The target was an outer membrane protein OmpA-like peptidoglycan-associated protein from Martelella, possibly a single domain of it.

Target sequence: MLKKLTLMAFSAALLAGCASSGSSDMNAADEVVATTVTVSDVGDYMDQQEAEFRQQLKGTGVTIIRTKNYLVIVMPSSITFASDKYNVVPEFYPALDTAAALLRKYSATNIDVNGYTDSTGSDAHNLKLSQQRANSVAGYLIQQGVSPQRIMPVGYGEADPVATNSTKEGRAENRRVEIKIAPPKPASEQMAKN

Its binding site combined a helical surface, a neighbouring strand and a loop. Against this site lay helices 2 and 3 of an 86-residue minibinder.

Starting binder sequence: MSEVNKEYAKLAQELLDQIKAKKDDVKGNEELQRIYYQLKNLIKIFKDFLRDAGDKPSEEAIESFRQDYNLIKIWVKAWLEKVLSQ

Computed backbone of the complex, before any changes:
């Protein structure tokens, strides 16, 4: 219980730390494109990103969830890692290469890499395994050129199940890593800050 | 804990000391304060992994410790740069 609460608080802080990213086409850092990004432009930006993720990750076994302006790439542990292991299997590298390329293309976003387990095993084991898995995915994305200032790995252990832990199928759904992609800040907030 | 794990625990403590030295510099910046506590907890969890590995960690576990330490170091560097540029 106490460790889960600590990790949840960390998750919120990590998201806040990456919220200030601008568009990648402004790589000189001398110009902010504050007047060209609006709330509707944020929606269009995320719509285009969602479409490319769905198209390019089709058939890889990942699930893509869109919630208003957030995009979540769900990677089942069964295709990402060997059982009870935390290194990404080489067979999954192409999916992560694709994800990294799209994250670099859509560079105005902040990214949480969240690891989860099912409810079997001890809380301490699950917290460790989920953190190590999140680290491995985040580390691979950084190796592929995603800025470390945009990305933060967090292990949640068995917290936040997406399915029942009472069935084999539900436990398999809970064993996952999520790449949660937060929308860019709206132009009005960027202009107000400057 | 093995000699390798003790060395990583010392290196992790050095990262923790670096961020603690800047804790007061981020008072008044809620974003950087939250990241500070995130990094502090990541380092604590890493040190717990080292301790739990015991006296004879596998080669796979040792490689994971190296990879995790390097990632935490990257995160600490990124945070320190933001603190200096605030």
């Amino acid at each position: 219980m106490l460790k889960k609460l600590t990790l949840m608080a960390f998750s919120a802080a990590l998201l806040a730390g990456c919220a200030s990213s601008g568009s990648s086409d402004m790589n000189a850092a001398d110009e902010v494109v504050a007047t060209t990004v609006t709330v509707s432009d944020v929606g269009d930006y995320m719509d285009q990103q969602e479409a490319e993720f769905r198209q390019q990750l089709k058939g890889t076994g990942v699930t893509i969830i869109r919630t208003k302006n957030y995009l979540v790439i769900v990677m089942p542990s069964s295709i990402t890692f060997a059982s009870d292991k935390y290194n990404v299997v080489p067979e999954f590298y192409p999916a992560l290469d694709t994800a990294a390329a799209l994250l670099r293309k859509y560079s105005a976003t902040n990214i949480d890499v969240n690891g989860y387990t099912d409810s079997t095993g001890s809380d301490a084991h699950n917290l460790k395994l989920s953190q190590q898995r999140a680290n491995s995915v985040a580390g691979y994305l950084i190796q592929q050129g995603v800025s470390p200032q945009r990305i933060m790995p967090v292990g949640y252990g068995e917290a936040d199940p997406v399915a029942t832990n009472s069935t084999k199928e539900g436990r398999a759904e809970n064993r996952r890593v999520e790449i949660k992609i937060a929308p860019p800040k709206p132009a009005s907030e960027q202009m107000a800050k400057n | 804990m093995s000699e390798v794990n003790k060395e990583y625990a010392k290196l992790a403590q050095e990262l923790l000391d670096q961020i603690k030295a800047k804790k007061d510099d981020v008072k008044g910046n809620e974003e950087l304060q939250r990241i500070y506590y995130q990094l502090k907890n990541l380092i604590k969890i890493f040190k717990d992994f080292l301790r739990d590995a015991g006296d004879k960690p596998s080669e796979e576990a040792i490689e994971s410790f190296r990879q995790d330490y390097n990632l935490i170091k990257i995160w600490v560097k990124a945070w320190l740069e933001k603190v200096l540029s605030q």

On binder helix 2, Q38 rested on target M152, L42 and I45 on Q131, and F49 on K128 and Q132, while D52 formed a salt bridge with K128. On binder helix 3, E60 paired with target K85, S64 hydrogen-bonded to Y86, and D68 and L71 lay against N135. Further along, binder I74, W75, A78 and K82 covered a patch made of target P148, Q149, I151, M152 and P153.

The structures and binding effects described here may be reasonable, but all were predicted and none was measured. Each design was made from, and compared with, the working design, meaning the best one so far.

Replacing binder E31 with phenylalanine, E31F, gave a poorer predicted binder. E31, on helix 2, had no lasting contact with the target, and the variant could not be placed reliably. The contacts therefore did not explain the loss, and the starting sequence remained the working design.

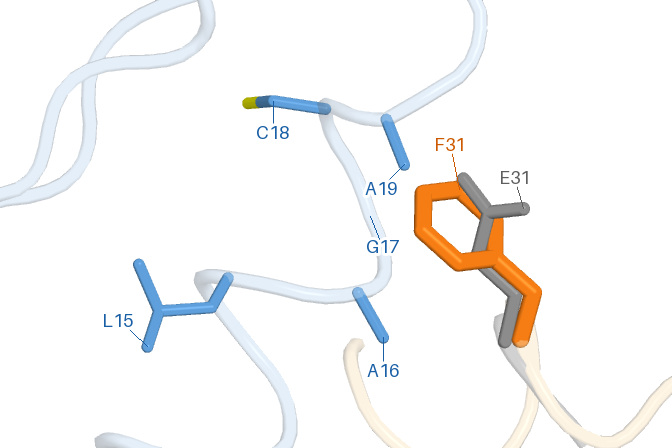
E31F is shown near target L15 to A19, with the old side chain gray, the new one orange and target residues blue. These views use one predicted model apiece and draw its polar contacts as dashes; the text follows the consensus of the predictions, so the two can differ.

With I74T on binder helix 3, predicted affinity was about the same. The binder shifted, but threonine touched target P148 as isoleucine had. Both side chains branch at the beta carbon, which may have let the smaller, more polar one stand in. The change was not kept.

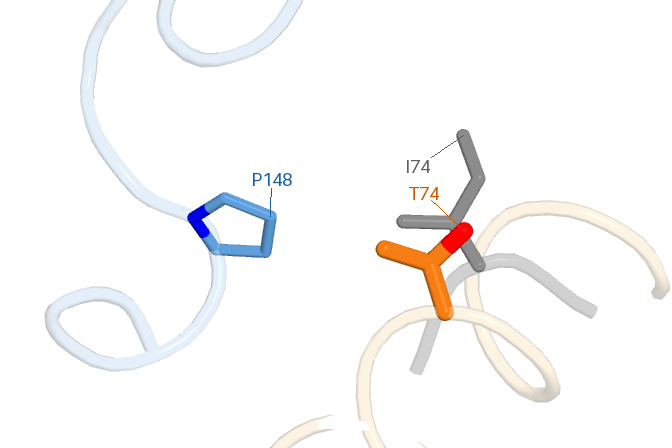
I74T is shown beside target P148.

The design carrying Q38Y and S64I was predicted to bind far more weakly. Binder Q38 had touched target M152, and S64 had hydrogen-bonded to target Y86; afterwards no dependable arrangement emerged. Tyrosine added bulk and isoleucine removed a hydroxyl, so either change, or both, could have been responsible.

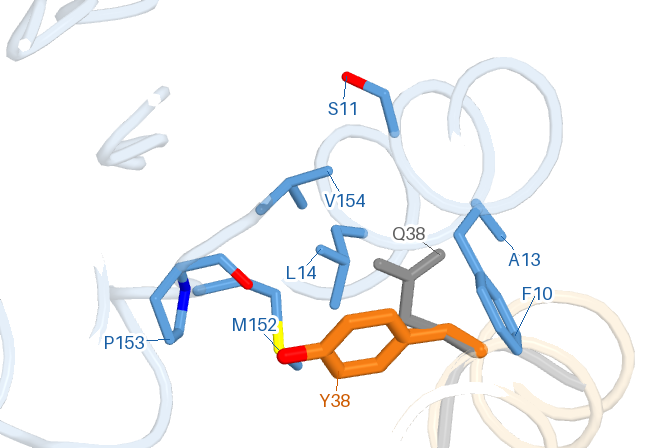
Q38Y is shown with target residues including M152, P153 and V154.

Q38F together with E60T was expected to reduce affinity. The pair put a ring where binder Q38 had met target M152, and removed the charge with which E60 had paired with target K85. The new contacts were uncertain, and possible crowding could not be separated from loss of the salt bridge.

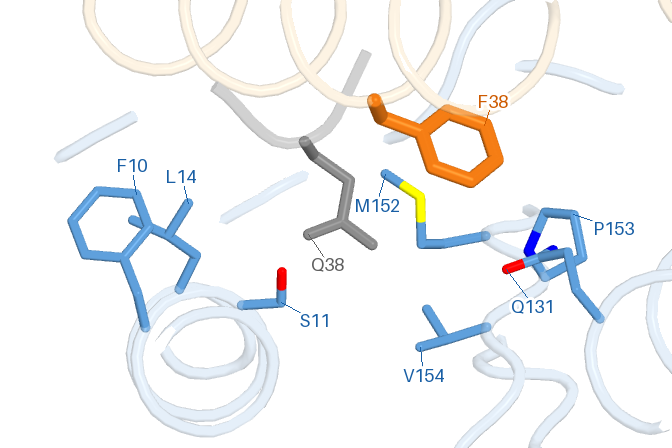
Q38F is shown with target residues including Q131, M152, P153 and V154.

With L71I, on binder helix 3, the modelled interface deteriorated. Leucine had lain against target N135, whereas the variant had no well-defined position. Since the two side chains are equal in size and similarly hydrophobic, the result suggested that shape mattered here, perhaps along with leucine's greater preference for helices.

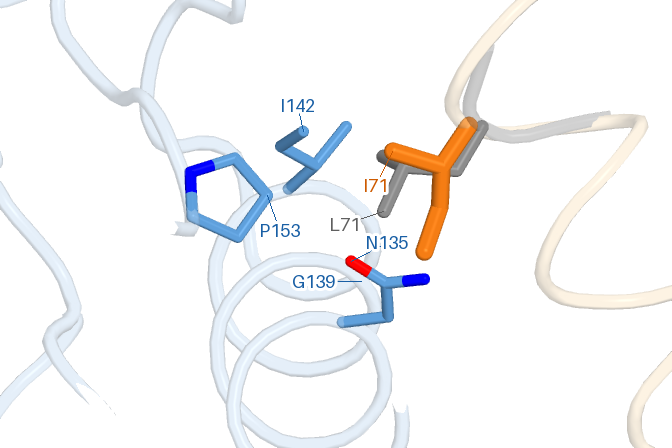
L71I is shown among target N135, G139, I142 and P153.

K82N, near the end of binder helix 3, left predicted binding essentially unchanged. Lysine had reached target Q149, but the shorter asparagine found no regular partner. The binder moved and its Q38 picked up target V154, which may have offset the loss. The working design stayed as it was.

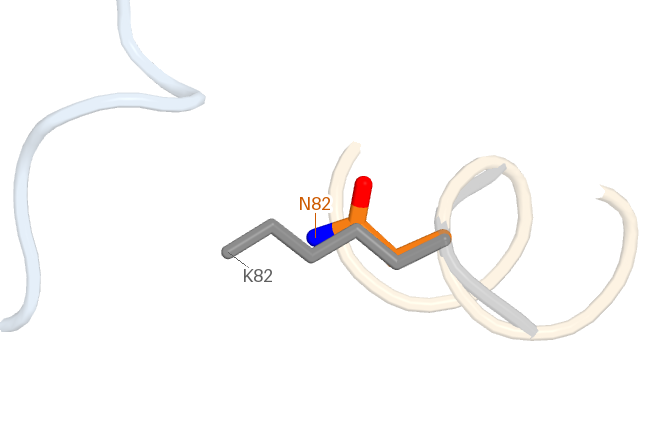
K82N is shown with no target residue close enough to be drawn.

The design with glutamine at the same position, K82Q, was about as likely to bind as the working design, by the model. It retained the contact with target Q149 in a shifted pose. The positive charge at binder position 82 thus seemed dispensable, though removing it brought nothing worth carrying forward.

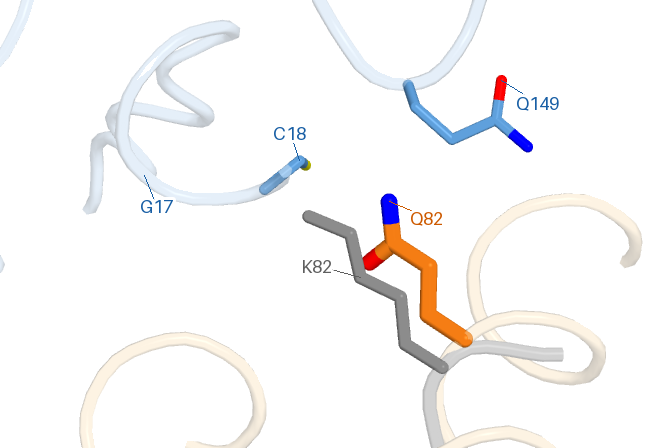
K82Q is shown with target Q149, G17 and C18.

L71S produced a much poorer predicted binder. The binder leucine that had met target N135 gave way to a small polar side chain, and no credible complex was obtained. Serine probably left too little nonpolar surface to cover this part of the target helix.

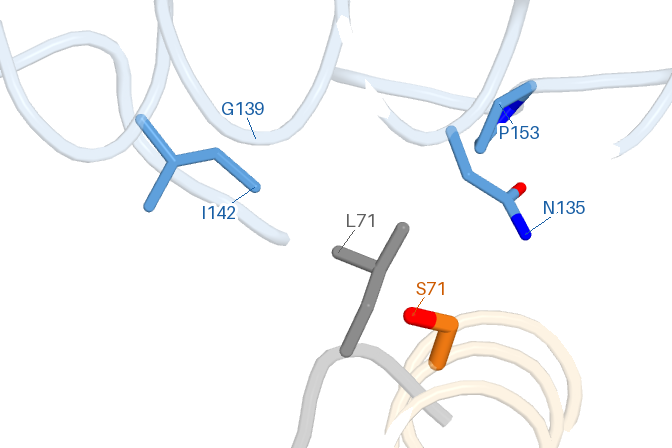
L71S is shown facing target N135, G139, I142 and P153.

D68L, on binder helix 3, was expected to reduce affinity sharply. Aspartate had sat against target N135, and where leucine would sit remained unresolved. A carboxylate can accept hydrogen bonds from an amide and a leucine side chain cannot, so this position may have needed a polar group.

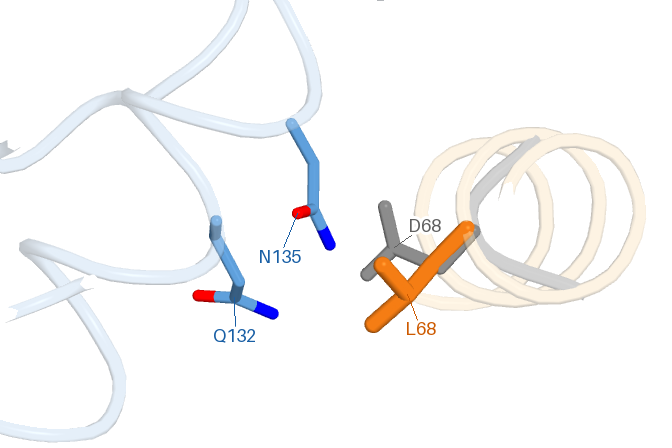
D68L is shown near target Q132 and N135.

Combining E31I with I74M made the design less likely to bind, by the model. Binder E31 had lacked a consistent partner, while I74 had touched target P148. With no trustworthy placement of the variant, the loss could not be assigned to either the missing charge or the longer, more flexible methionine.

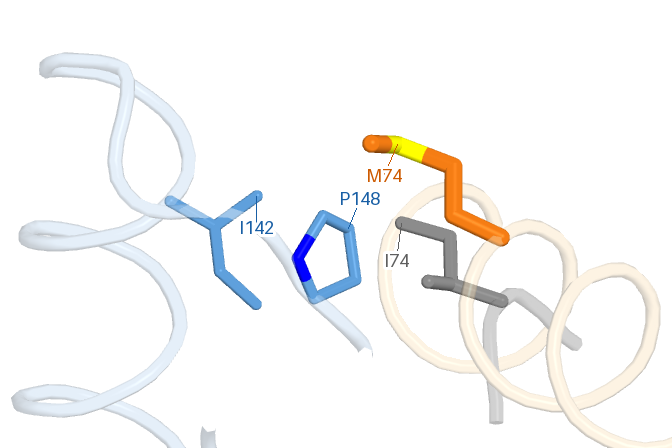
I74M is shown beside target I142 and P148.

The L71F design was predicted to bind more weakly. An aromatic ring replaced the binder leucine next to target N135, and the resulting contacts could not be established. Phenylalanine may have been too bulky; alongside isoleucine and serine, it suggested that the site required a particular fit as well as nonpolar character.

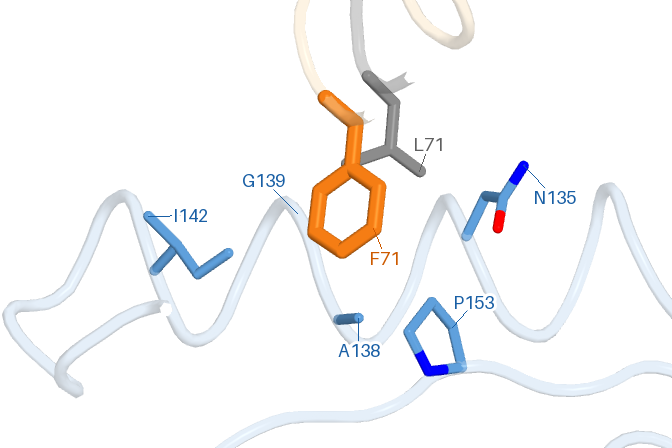
L71F is shown with target N135, A138, G139, I142 and P153.

E31R and R34A, both on binder helix 2, made little difference to predicted affinity. Neither original residue had engaged the target steadily. Now R31 formed a salt bridge with target D112, lay against N110 and hydrogen-bonded to the backbone of I111 and R150, while A34 touched target M152. The binder also shifted, and its F49 lost target Q132. New contacts evidently did not guarantee a net gain, and the pair was not retained.

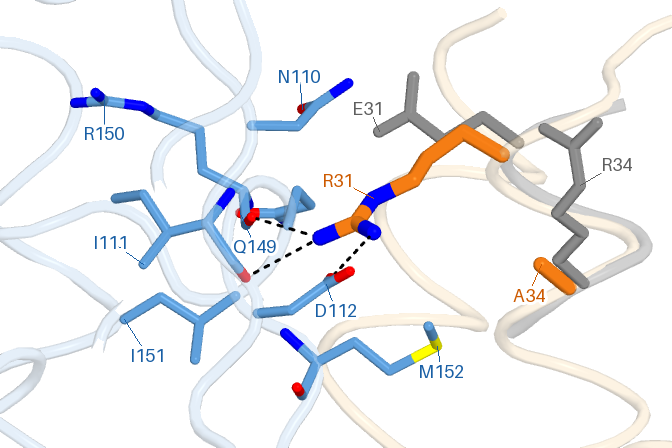
E31R and R34A are shown with target N110 to D112 and Q149 to M152.

With N41D and L71V, the modelled interface deteriorated severely. Binder N41, on helix 2, had no regular partner, L71 had rested on target N135, and the variant's position was unclear. Valine is shorter than leucine and beta-branched, so the loss fitted the other results at position 71, but the new charge at 41 could also have contributed.

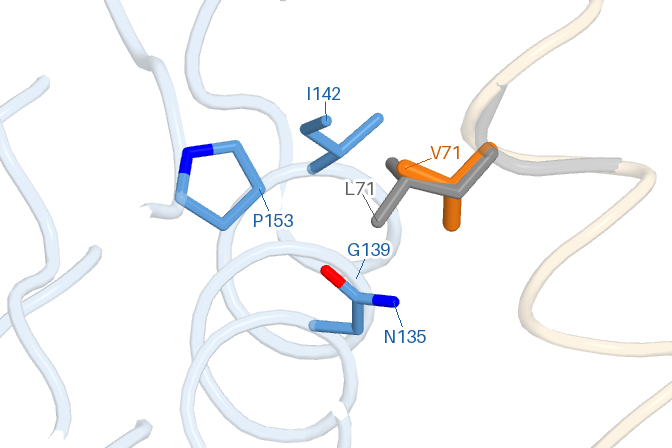
L71V is shown near target N135, G139, I142 and P153.

N41L alone had no appreciable effect on predicted binding. Neither asparagine nor leucine held a contact with the target. As the binder resettled, its Q38 gained a hydrogen bond to the backbone of target P153 and its W75 stopped resting on target I151, effects that may have cancelled. The change was set aside.

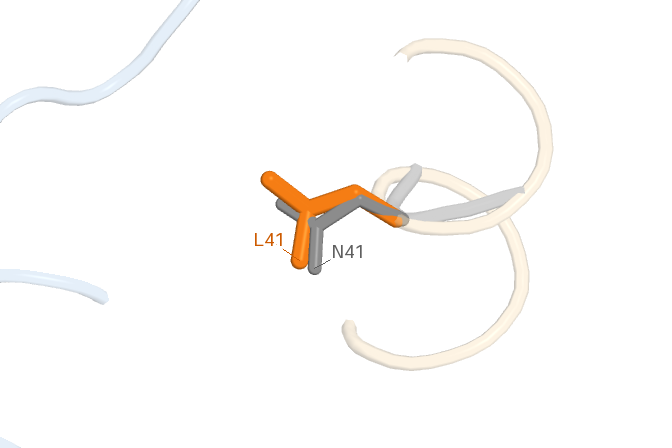
N41L is shown without any target residue near enough to appear.

I45T, on binder helix 2, was expected to leave affinity roughly where it was. Isoleucine had lain against target Q131, whereas threonine made no persistent contact and the binder moved. That contact appeared to contribute little by itself, and the starting sequence was still the working design.

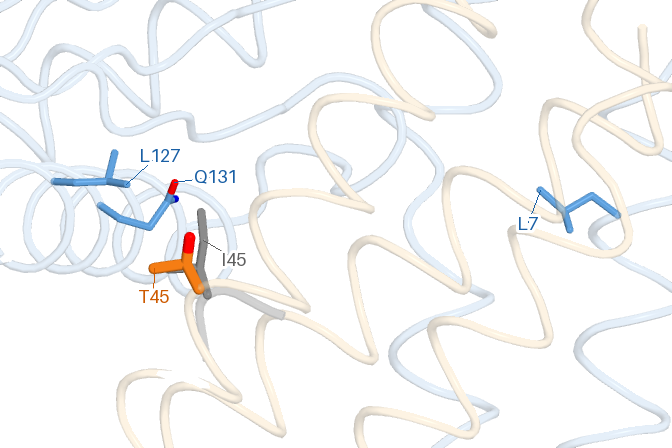
I45T is shown with target L127, Q131 and L7.

D68S combined with L71S was far less likely to bind, by the model. Both original binder residues had met target N135, and the double variant could not be positioned with confidence. L71S had already caused a large loss alone, so this design said little about serine at position 68.

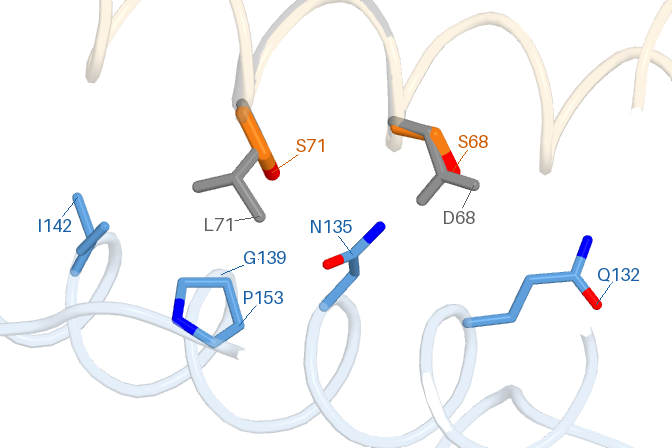
D68S and L71S are shown opposite target Q132, N135, G139, I142 and P153.

F49Y, on binder helix 2, gave a better predicted binder. Phenylalanine had touched target K128 and Q132, while tyrosine kept only K128. The binder settled differently: its R34 formed a salt bridge with target D112, Q38 reached V154 and L39 met M152, although W75 no longer leaned on I151. The added hydroxyl may have suited these polar surroundings, but it made no evident hydrogen bond in this design, so the gain may instead have come from the repositioning. This became the working design.

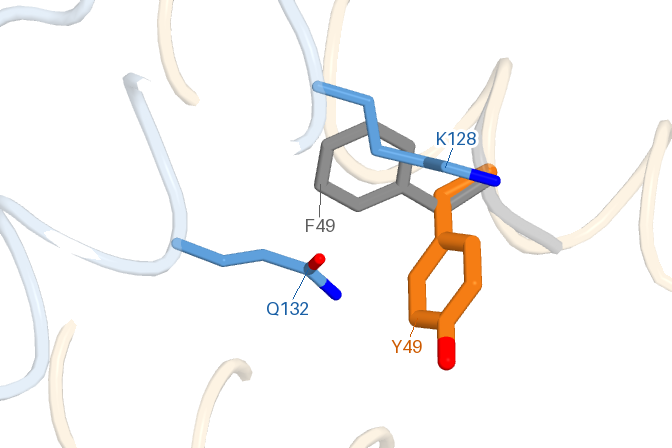
F49Y is shown beside target K128 and Q132.

Adding Q67K and W75L, both on binder helix 3, was expected to enhance affinity greatly. Q67 had lacked a stable partner, whereas K67 hydrogen-bonded to N87 in the target loop. In the working design, W75 had spread across target N135, A138, I142 and P153 and hydrogen-bonded to the backbone of I151; the smaller leucine sat against I151 and P153. Elsewhere, binder D68 gained a hydrogen bond to target N135, S64 traded its hydrogen bond to Y86 for packing against it, Q38 lost V154 and L71 lost G139. Lysine may have secured the loop while leucine let the helix seat more comfortably, but neither was tried alone. Both changes were kept.

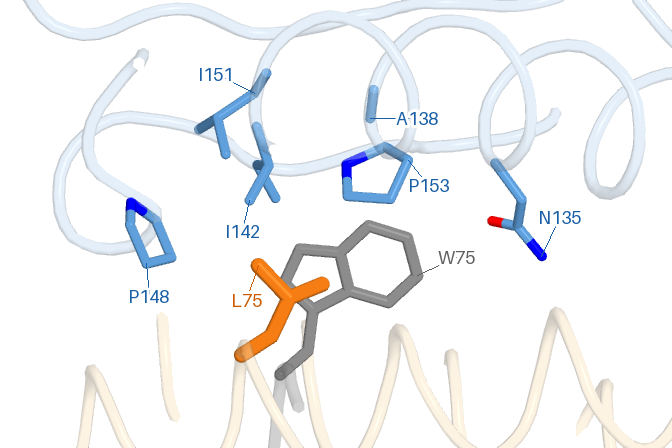
W75L is shown among target N135, A138, I142, P148, I151 and P153.

The best design overall carried F49Y, Q67K and W75L. It was predicted to bind far more tightly than the start, and its interface was modelled with confidence.

Final binder sequence: MSEVNKEYAKLAQELLDQIKAKKDDVKGNEELQRIYYQLKNLIKIFKDYLRDAGDKPSEEAIESFRKDYNLIKILVKAWLEKVLSQ

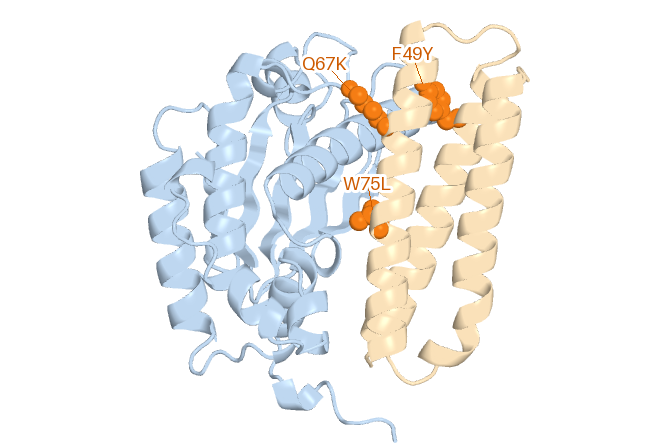
The final complex is shown with the target pale blue, the binder pale orange and the side chains changed by F49Y, Q67K and W75L as orange spheres.

Taken together, the predictions favored a binder with aliphatic side chains in the middle of its interface and polar partners around them. On binder helix 2, Q38 and L39 covered target M152, and L42 and I45 lay along Q131. Tyrosine was preferred to phenylalanine at position 49, where in the final complex it rested on target K128 and Q132 and hydrogen-bonded to the latter. On binder helix 3, an acidic E60, a small S64 and a long, basic K67 met the target loop at K85, Y86 and N87. Target N135 was served by a hydrogen-bond acceptor at binder position 68 and by leucine at 71, while leucine at 75, favored in combination with K67, covered target I151 and P153.

The predictions argued most consistently against replacing binder L71, whether with a smaller, beta-branched or aromatic residue. They also disfavored leucine at 68 and phenylalanine at 31. Aromatic residues at 38 and the loss of E60 or S64 were suspect, though seen only in paired changes. Binder positions 41, 45, 74 and 82 tolerated the single changes tried there, without a predicted gain.